The target is bacterial bL9, a protein of the large ribosomal subunit. Its binding site runs along a long helix that includes a run of glutamates and onto neighbouring strands and loops. The binder is a helical minibinder of 71 residues.

Target sequence: MKVILIKDVKSFGKAGELVNAKTGYARNFLIPNGLAKEATKENLEIWEKEQAELKRIEAENIKNAKELKETLEKLEVVIKTKTGNGDKLFGSITSQDISDALKKQHKIEIDKRKIELKENIKSLCTLTVPVRVYPEIVATVKVSIEKE

Starting binder: GEAAEEASREALRALRSFSGRFLFASEEQLQRTFREALRAIRRAGRLGSSRADFYELVLERQYRRQLRVFQ

Predicted starting complex, target first:
Amino acid sequence: MKVILIKDVKSFGKAGELVNAKTGYARNFLIPNGLAKEATKENLEIWEKEQAELKRIEAENIKNAKELKETLEKLEVVIKTKTGNGDKLFGSITSQDISDALKKQHKIEIDKRKIELKENIKSLCTLTVPVRVYPEIVATVKVSIEKE
Amino acid sequence: GEAAEEASREALRALRSFSGRFLFASEEQLQRTFREALRAIRRAGRLGSSRADFYELVLERQYRRQLRVFQ
Repeated sequence: MKVILIKDVKSFGKAGELVNAKTGYARNFLIPNGLAKEATKENLEIWEKEQAELKRIEAENIKNAKELKETLEKLEVVIKTKTGNGDKLFGSITSQDISDALKKQHKIEIDKRKIELKENIKSLCTLTVPVRVYPEIVATVKVSIEKE
Repeated sequence: GEAAEEASREALRALRSFSGRFLFASEEQLQRTFREALRAIRRAGRLGSSRADFYELVLERQYRRQLRVFQ
């Protein structure tokens, strides 16, 4: 019989899925334990409307993430620091430093773990740094490390 | 009743605040905000809200997607 899962069921399906289950499993386990409901005509109509609403919510979140990406890609983050010999820094610039600069200079809060810096920056330079705004959406942010 | 409707509106507000927020400053902030929204949704469910199961589904989907950014 077809059921709509209310909660995740290990090795069977995820919450919100329409799945086919053996009648005994559905009637004696899934439904009595509040893990699923029968896919009646009424429940399917509600389920279909809910699936459409979920799609609209995700589309809106993707749209908002793309707008933030566009904003970030127009910015320049300037980090002024002291150097040792030539262009070498005394220390390095980390994802935390870039996160702090984004907040201070542009009032944009981005967790350092979203800043995909492969190596700490050890010299004066200008580079683009990937920032993962949303799972499938990555902004590239211009970062300039300049002599103080 | 009236209590259920008010709790359902509070749950929806908490869900909208979480779902519309795709920038969390930390994983801890993400988890705290998730728990706050979940608590409001589950209270609405206990009070008879017919939308609580759906609100919880939306919250869990957005939480899972946001959590991936920290992993």

All structures and binding changes here are computed predictions, not laboratory observations. Each candidate carries mutations in the binder and is compared with the baseline, the best design up to that point.

Q: If the baseline acquires F22Q, which way is binding predicted to move?

A: Sharply downward. Binder F22, in helix 1, rests against target N64, A65, L68, V133 and Y134. With glutamine, the model cannot place the binder reliably. A polar amide probably suits this largely nonpolar patch poorly, and the baseline keeps F22.

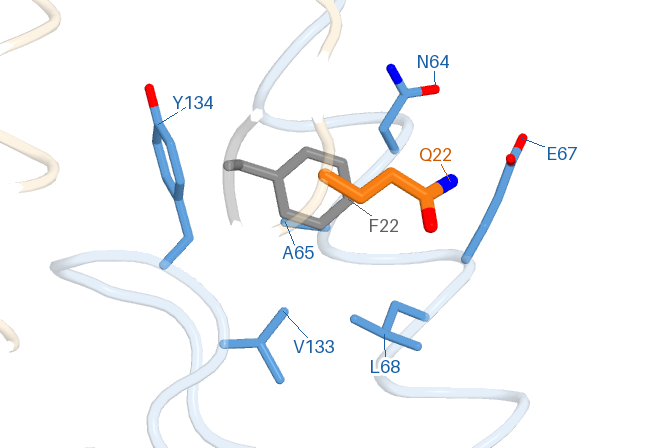
F22Q beside target N64, A65, L68, V133 and Y134, with the old side chain gray, the new one orange and target residues blue. The close-ups each come from a single predicted structure, whose polar contacts are dashed; a bond that most other predictions lack is treated as absent in the text.

Q: Do F22K, A25R and F54K together improve predicted binding?

A: No, it is far worse, and all three are dropped. Binder F22 loses its nonpolar ring, as does F54, which lies against target E50, E53 and L54 from helix 3. Binder A25, in a loop, only grazes target E109 and D111. No dependable pose emerges. Putting charges in place of the rings may be costly, but the effects cannot be separated.

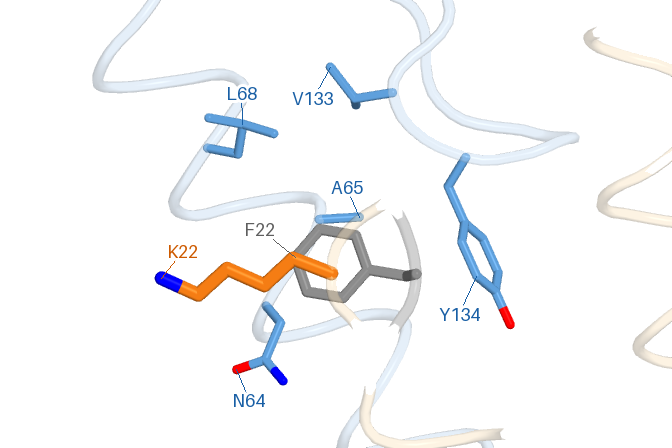
F22K with target A65, L68, V133 and Y134.

Q: Is the R65Q candidate predicted to be better, worse or tied?

A: Worse, so it is set aside. Binder R65, in helix 3, forms salt bridges with target E58 and E136 and leans on P135. Neutral glutamine cannot make salt bridges, a likely reason for the decline, although the new pose is too uncertain to confirm it.

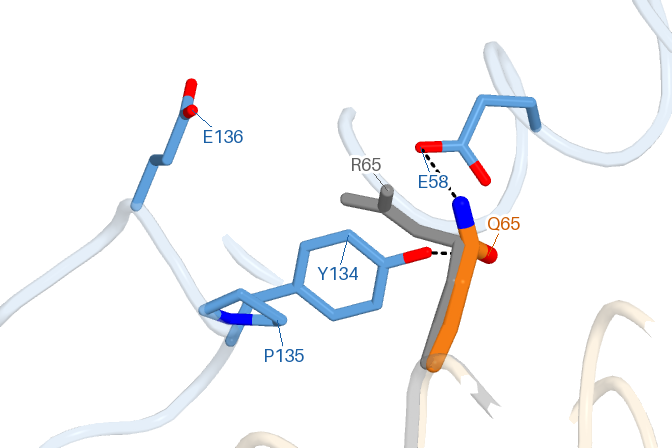
R65Q with target E58, Y134, P135 and E136.

Q: Does F22Y weaken or strengthen modelled binding?

A: It weakens it and is not kept. Tyrosine retains the ring that meets target A65, L68, V133 and Y134 but adds a hydroxyl, and the binder's placement becomes uncertain. The patch may have little room for that polar tip, or no partner for it.

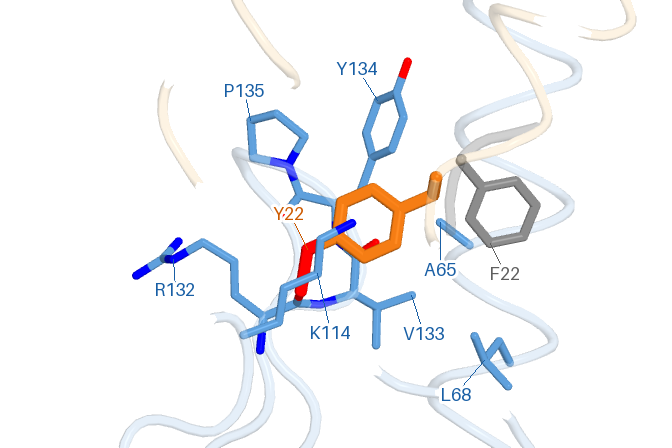
F22Y with target A65, L68, V133 and Y134.

Q: Which word fits the predicted binding of F70Q, stronger or weaker?

A: Weaker, and the baseline stands. Binder F70, in the terminal loop, lies against target D111, R113 and K114. Although charged, arginine and lysine have long hydrocarbon stems that a ring can cover. Glutamine presumably covers them less well, but gives no reliable pose to inspect.

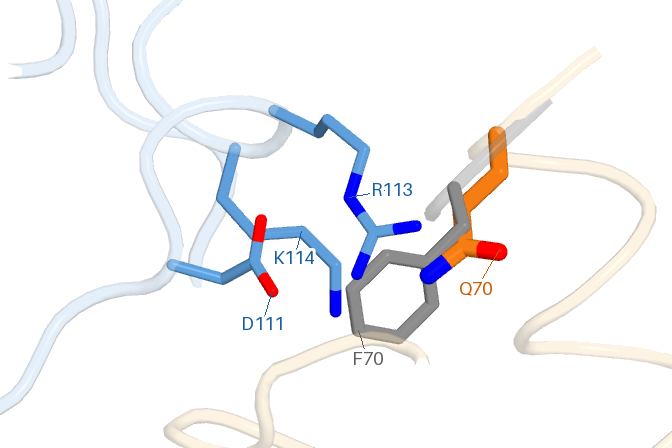
F70Q with target D111, R113 and K114.

Q: Is F54V expected to be a stronger binder than the baseline, or a weaker one?

A: A much weaker one, so F54 stays. Its ring spans target E50, E53 and L54, whereas the valine candidate has no trustworthy pose. Valine is also hydrophobic, which suggests that size and reach matter here. Its lower helix propensity could contribute too.

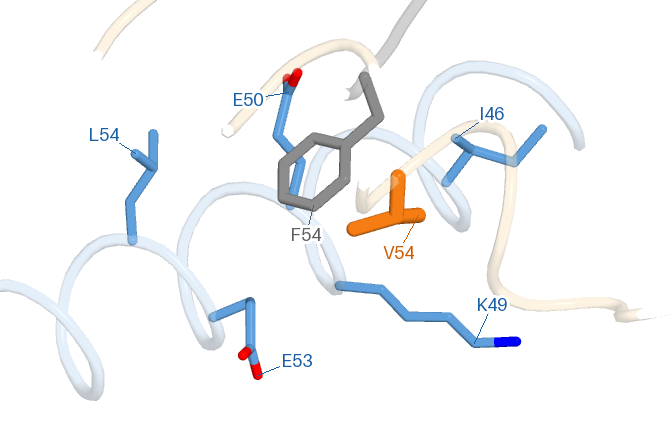
F54V with target E50, E53 and L54.

Q: Suppose the baseline takes on F70M: where does predicted binding go?

A: Down, and the mutation is left behind. Methionine replaces the flat ring against target D111, R113 and K114 with a flexible chain, and the pose is again unresolved. In this baseline, nonpolar character alone seems insufficient.

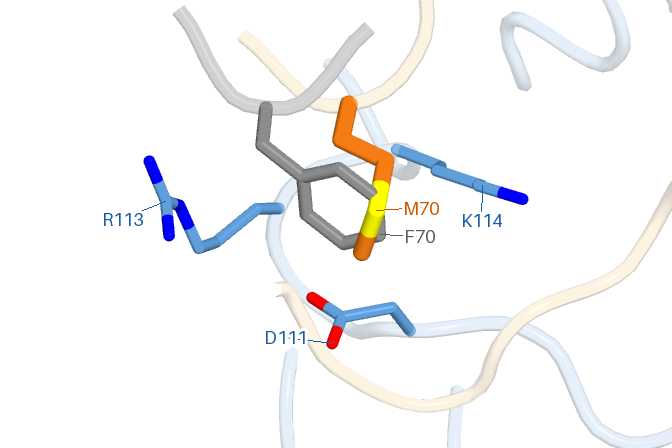
F70M, laid onto the earlier design's pose, with target D111, R113 and K114.

Q: Does R68E make the binder bind better in the model?

A: Yes, far better, and it becomes the baseline. Binder R68, in helix 3, has no consistent partner, while the glutamate settles against target P135. Elsewhere, binder F22 gains target N61 and loses V133, binder L23 shifts from target L68 to N64 and A65, and binder S19 loses its backbone hydrogen bond to target N61.

No salt bridge appears at the mutated position, so its contacts do not fully explain the gain. Removing a positive charge from the vicinity of target K114 and R132 may help the binder seat itself.

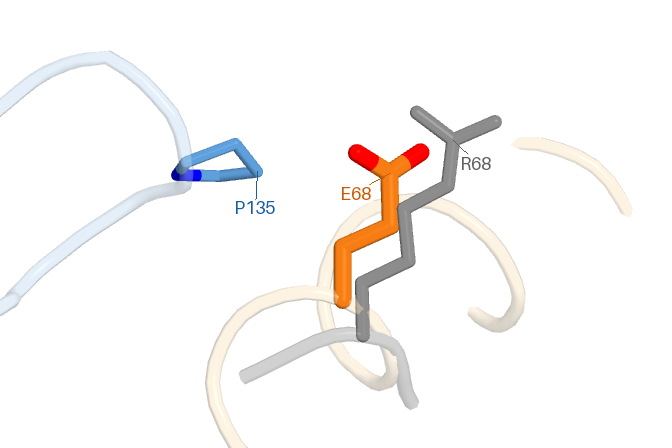
R68E with target P135.

Q: How should F24T, E27L and R65K together be tagged for predicted binding: better, worse or tie?

A: Better, and all three carry forward. Binder F24, in a loop, lies on target L68, while threonine only brushes L68, E109 and K114. In helix 2, binder E27 gives up its salt bridge to target R113; leucine rests against that arginine and makes a backbone hydrogen bond to target D111. Binder K65 keeps the salt bridge to target E58 but loses the one to E136. No single mutation can be credited, though the set shows that some salt bridges can be traded away.

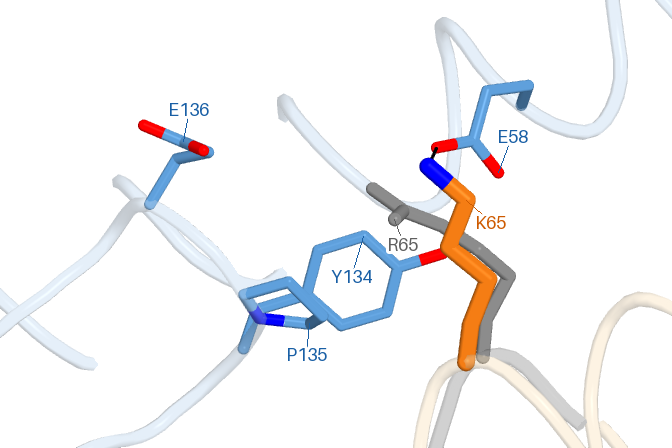
R65K with target E58, Y134, P135 and E136.

Q: Is L27R predicted to weaken or strengthen binding?

A: Neither; it holds about steady, and L27 remains. Arginine preserves the backbone hydrogen bond to target D111 and the contact with R113, despite bringing like charges close. A backbone bond needs no particular side chain, which may explain the tolerance.

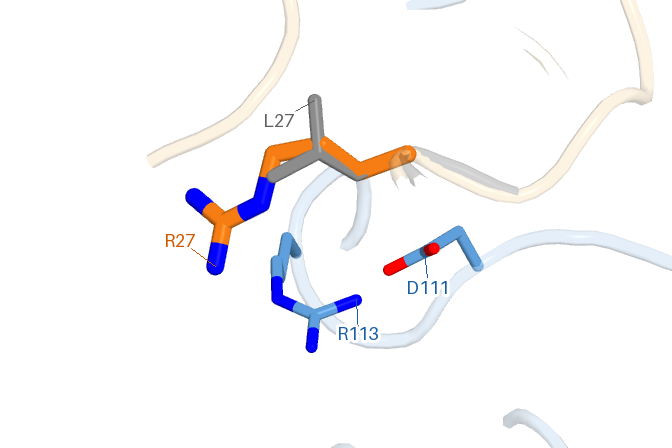
L27R with target D111 and R113.

Q: With F22M, is computed binding stronger or weaker?

A: Stronger, and M22 joins the baseline. By now binder F22 touches target N61 and Y134. Methionine keeps only N61, while binder Q66 gains a hydrogen bond to target K114. Unlike the glutamine, lysine and tyrosine tried on the starting design, methionine has no strongly polar tip, and its flexibility may let nearby residues settle.

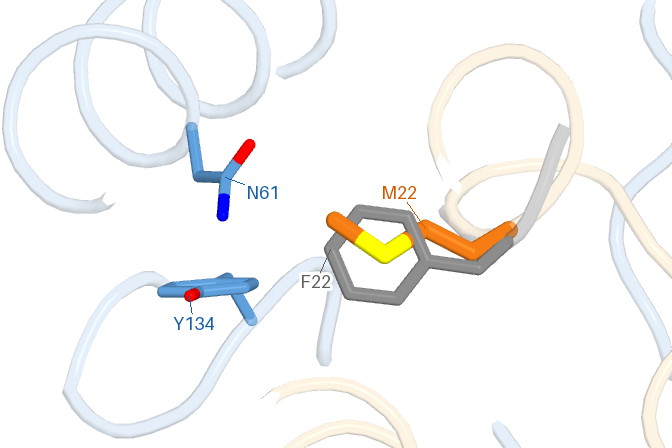
F22M with target N61 and Y134.

Q: Do E28S, V69F and F70Y give a stronger predicted binder than the baseline, or a weaker one?

A: A weaker one, so none is adopted. In helix 2, binder E28 bridges to target R113 while sitting near the like-charged D111; serine has no lasting contact. At the end of helix 3, F69 keeps valine's contacts with target K114, R132, Y134 and P135 and adds a backbone hydrogen bond to R132. Binder Y70 loses target K114, and binder K65 and E68 also lose packing. The missing salt bridge or crowding by the larger F69 could be responsible.

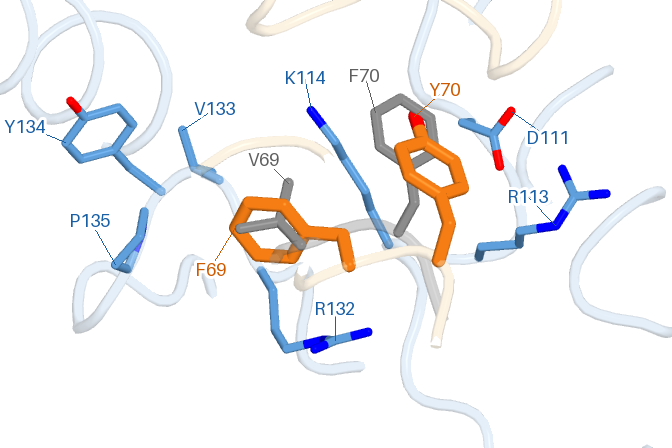
V69F and F70Y with target D111, R113, K114, R132, Y134 and P135.

Q: If Q62M enters the baseline, in which direction is binding expected to move?

A: Probably nowhere, and Q62 is retained. This helix 3 residue hydrogen-bonds to the target in the starting design, but now only skims target I57 and N61, as does methionine. New contacts elsewhere, such as binder L57 with target L54, bring no clear benefit.

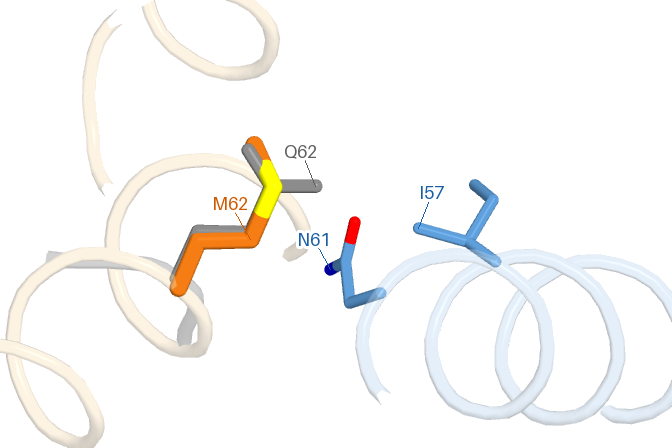
Q62M with target I57 and N61.

Q: Does F70Y alone raise predicted binding?

A: No, it stays about the same, and the baseline is unchanged. Tyrosine meets target D111, R113 and K114 just as phenylalanine does, and these polar surroundings probably accommodate its hydroxyl. The earlier decline with E28S and V69F therefore likely involves at least one of those two.

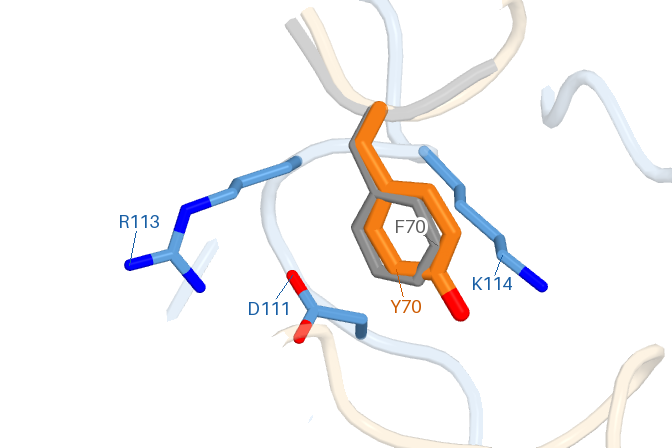
F70Y with target D111, R113 and K114.

Q: Does the model make R51H, E68A and F70M together better, worse or a tie?

A: A tie, and they are not carried forward. In helix 3, binder H51 loses arginine's salt bridges to target E50 and E53, and A68 loses target P135. Binder M70 holds on to target D111, R113 and K114, though binder Q71 loses its backbone hydrogen bond to R113.

Methionine at 70 thus seems better tolerated than in the starting design, unless the mutations offset one another. The tie also hints that R68E helps more by removing arginine than by supplying glutamate.

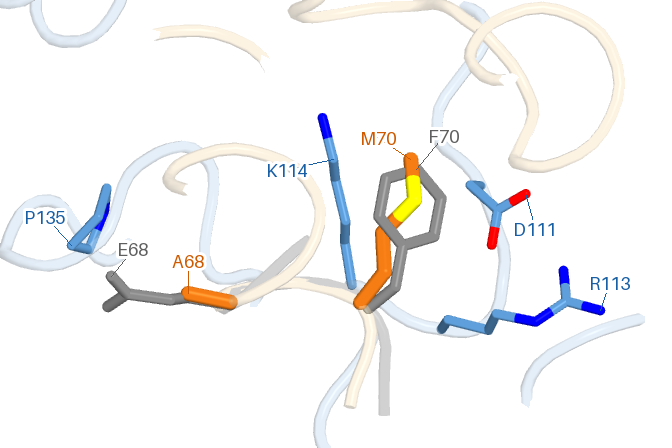
F70M and E68A with target D111, R113, K114 and P135.

Q: Do F54S, V58I and Q62Y weaken or strengthen predicted binding?

A: They weaken it greatly and are discarded. Binder S54 hydrogen-bonds to target E50 but gives up E53 and L54. Binder I58, also in helix 3, touches target L54 where valine touches I57. Binder Y62 lies along target L54, I57 and E58, hydrogen-bonding to the backbone. Meanwhile, the bridge from binder R51 to target E53 and the bond from binder Q66 to target K114 disappear. Given F54V, losing the ring is the leading suspect, though it is not isolated here.

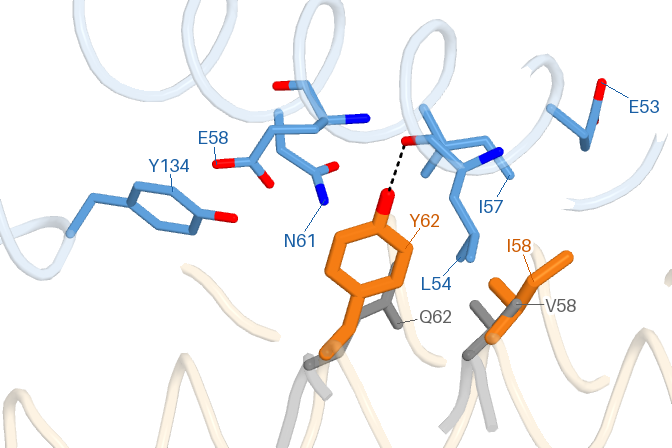
Q62Y and V58I with target L54, I57, E58 and N61.

Q: With E28V, L57K and R61L, is binding expected to be stronger or weaker?

A: Weaker, so the baseline holds. Binder V28 loses the salt bridge to target R113. In helix 3, binder L57 covers target A15 and G16, but lysine retains only G16, while binder L61 touches target L54 as arginine does. Binder D53 also slips off target I6. Both candidates that replace E28 do worse, which suggests its bridge is useful, but each carries other mutations.

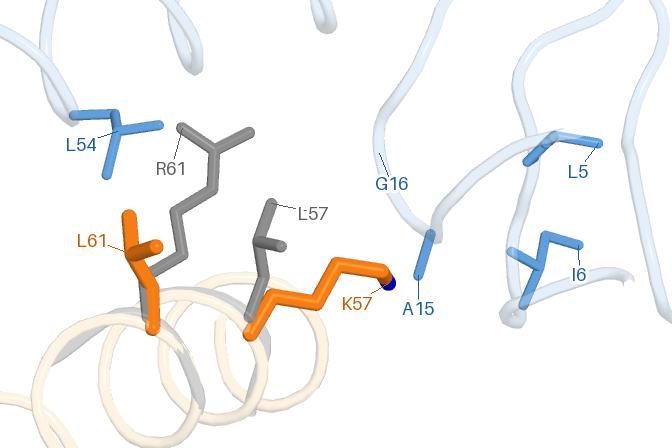
L57K and R61L with target I6, A15, G16 and L54.

The best design overall carries F22M, F24T, E27L, R65K and R68E. It has a confidently modelled interface and is predicted to bind far better than the start.

Final binder: GEAAEEASREALRALRSFSGRMLTASLEQLQRTFREALRAIRRAGRLGSSRADFYELVLERQYRKQLEVFQ

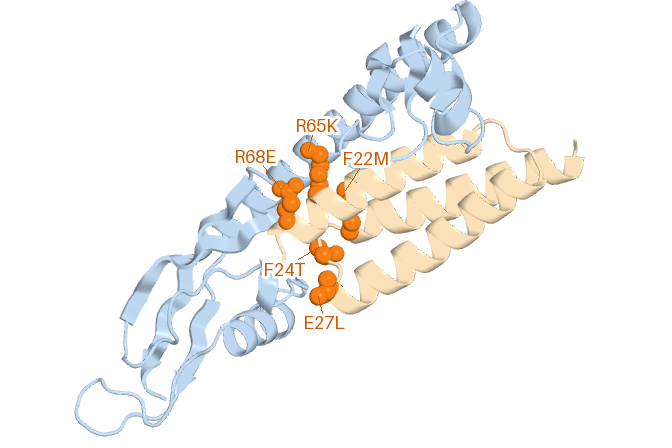
The final complex, with the target pale blue, the binder pale orange and side chains that differ from the start as orange spheres.

The predictions favor a binder whose helix 3 carries most of the interface. Binder position 54 appears to need a large ring against target E50, E53 and L54. Position 65 favors a positive side chain for target E58, and position 70 is safest as an aromatic against target D111, R113 and K114. In helix 1, position 22 does best with flexible, nonpolar methionine beside target N61. Position 68, next to target P135, favors glutamate over arginine.

With less certainty, the predictions support keeping binder E28 for target R113, L57 over target A15 and G16, and a compact V69 against target K114, R132, Y134 and P135. Binder positions 27 and 62 allow some variation. The choices to avoid are polar or charged tips at 22, small side chains at 54, glutamine at 65 or 70, and arginine at 68.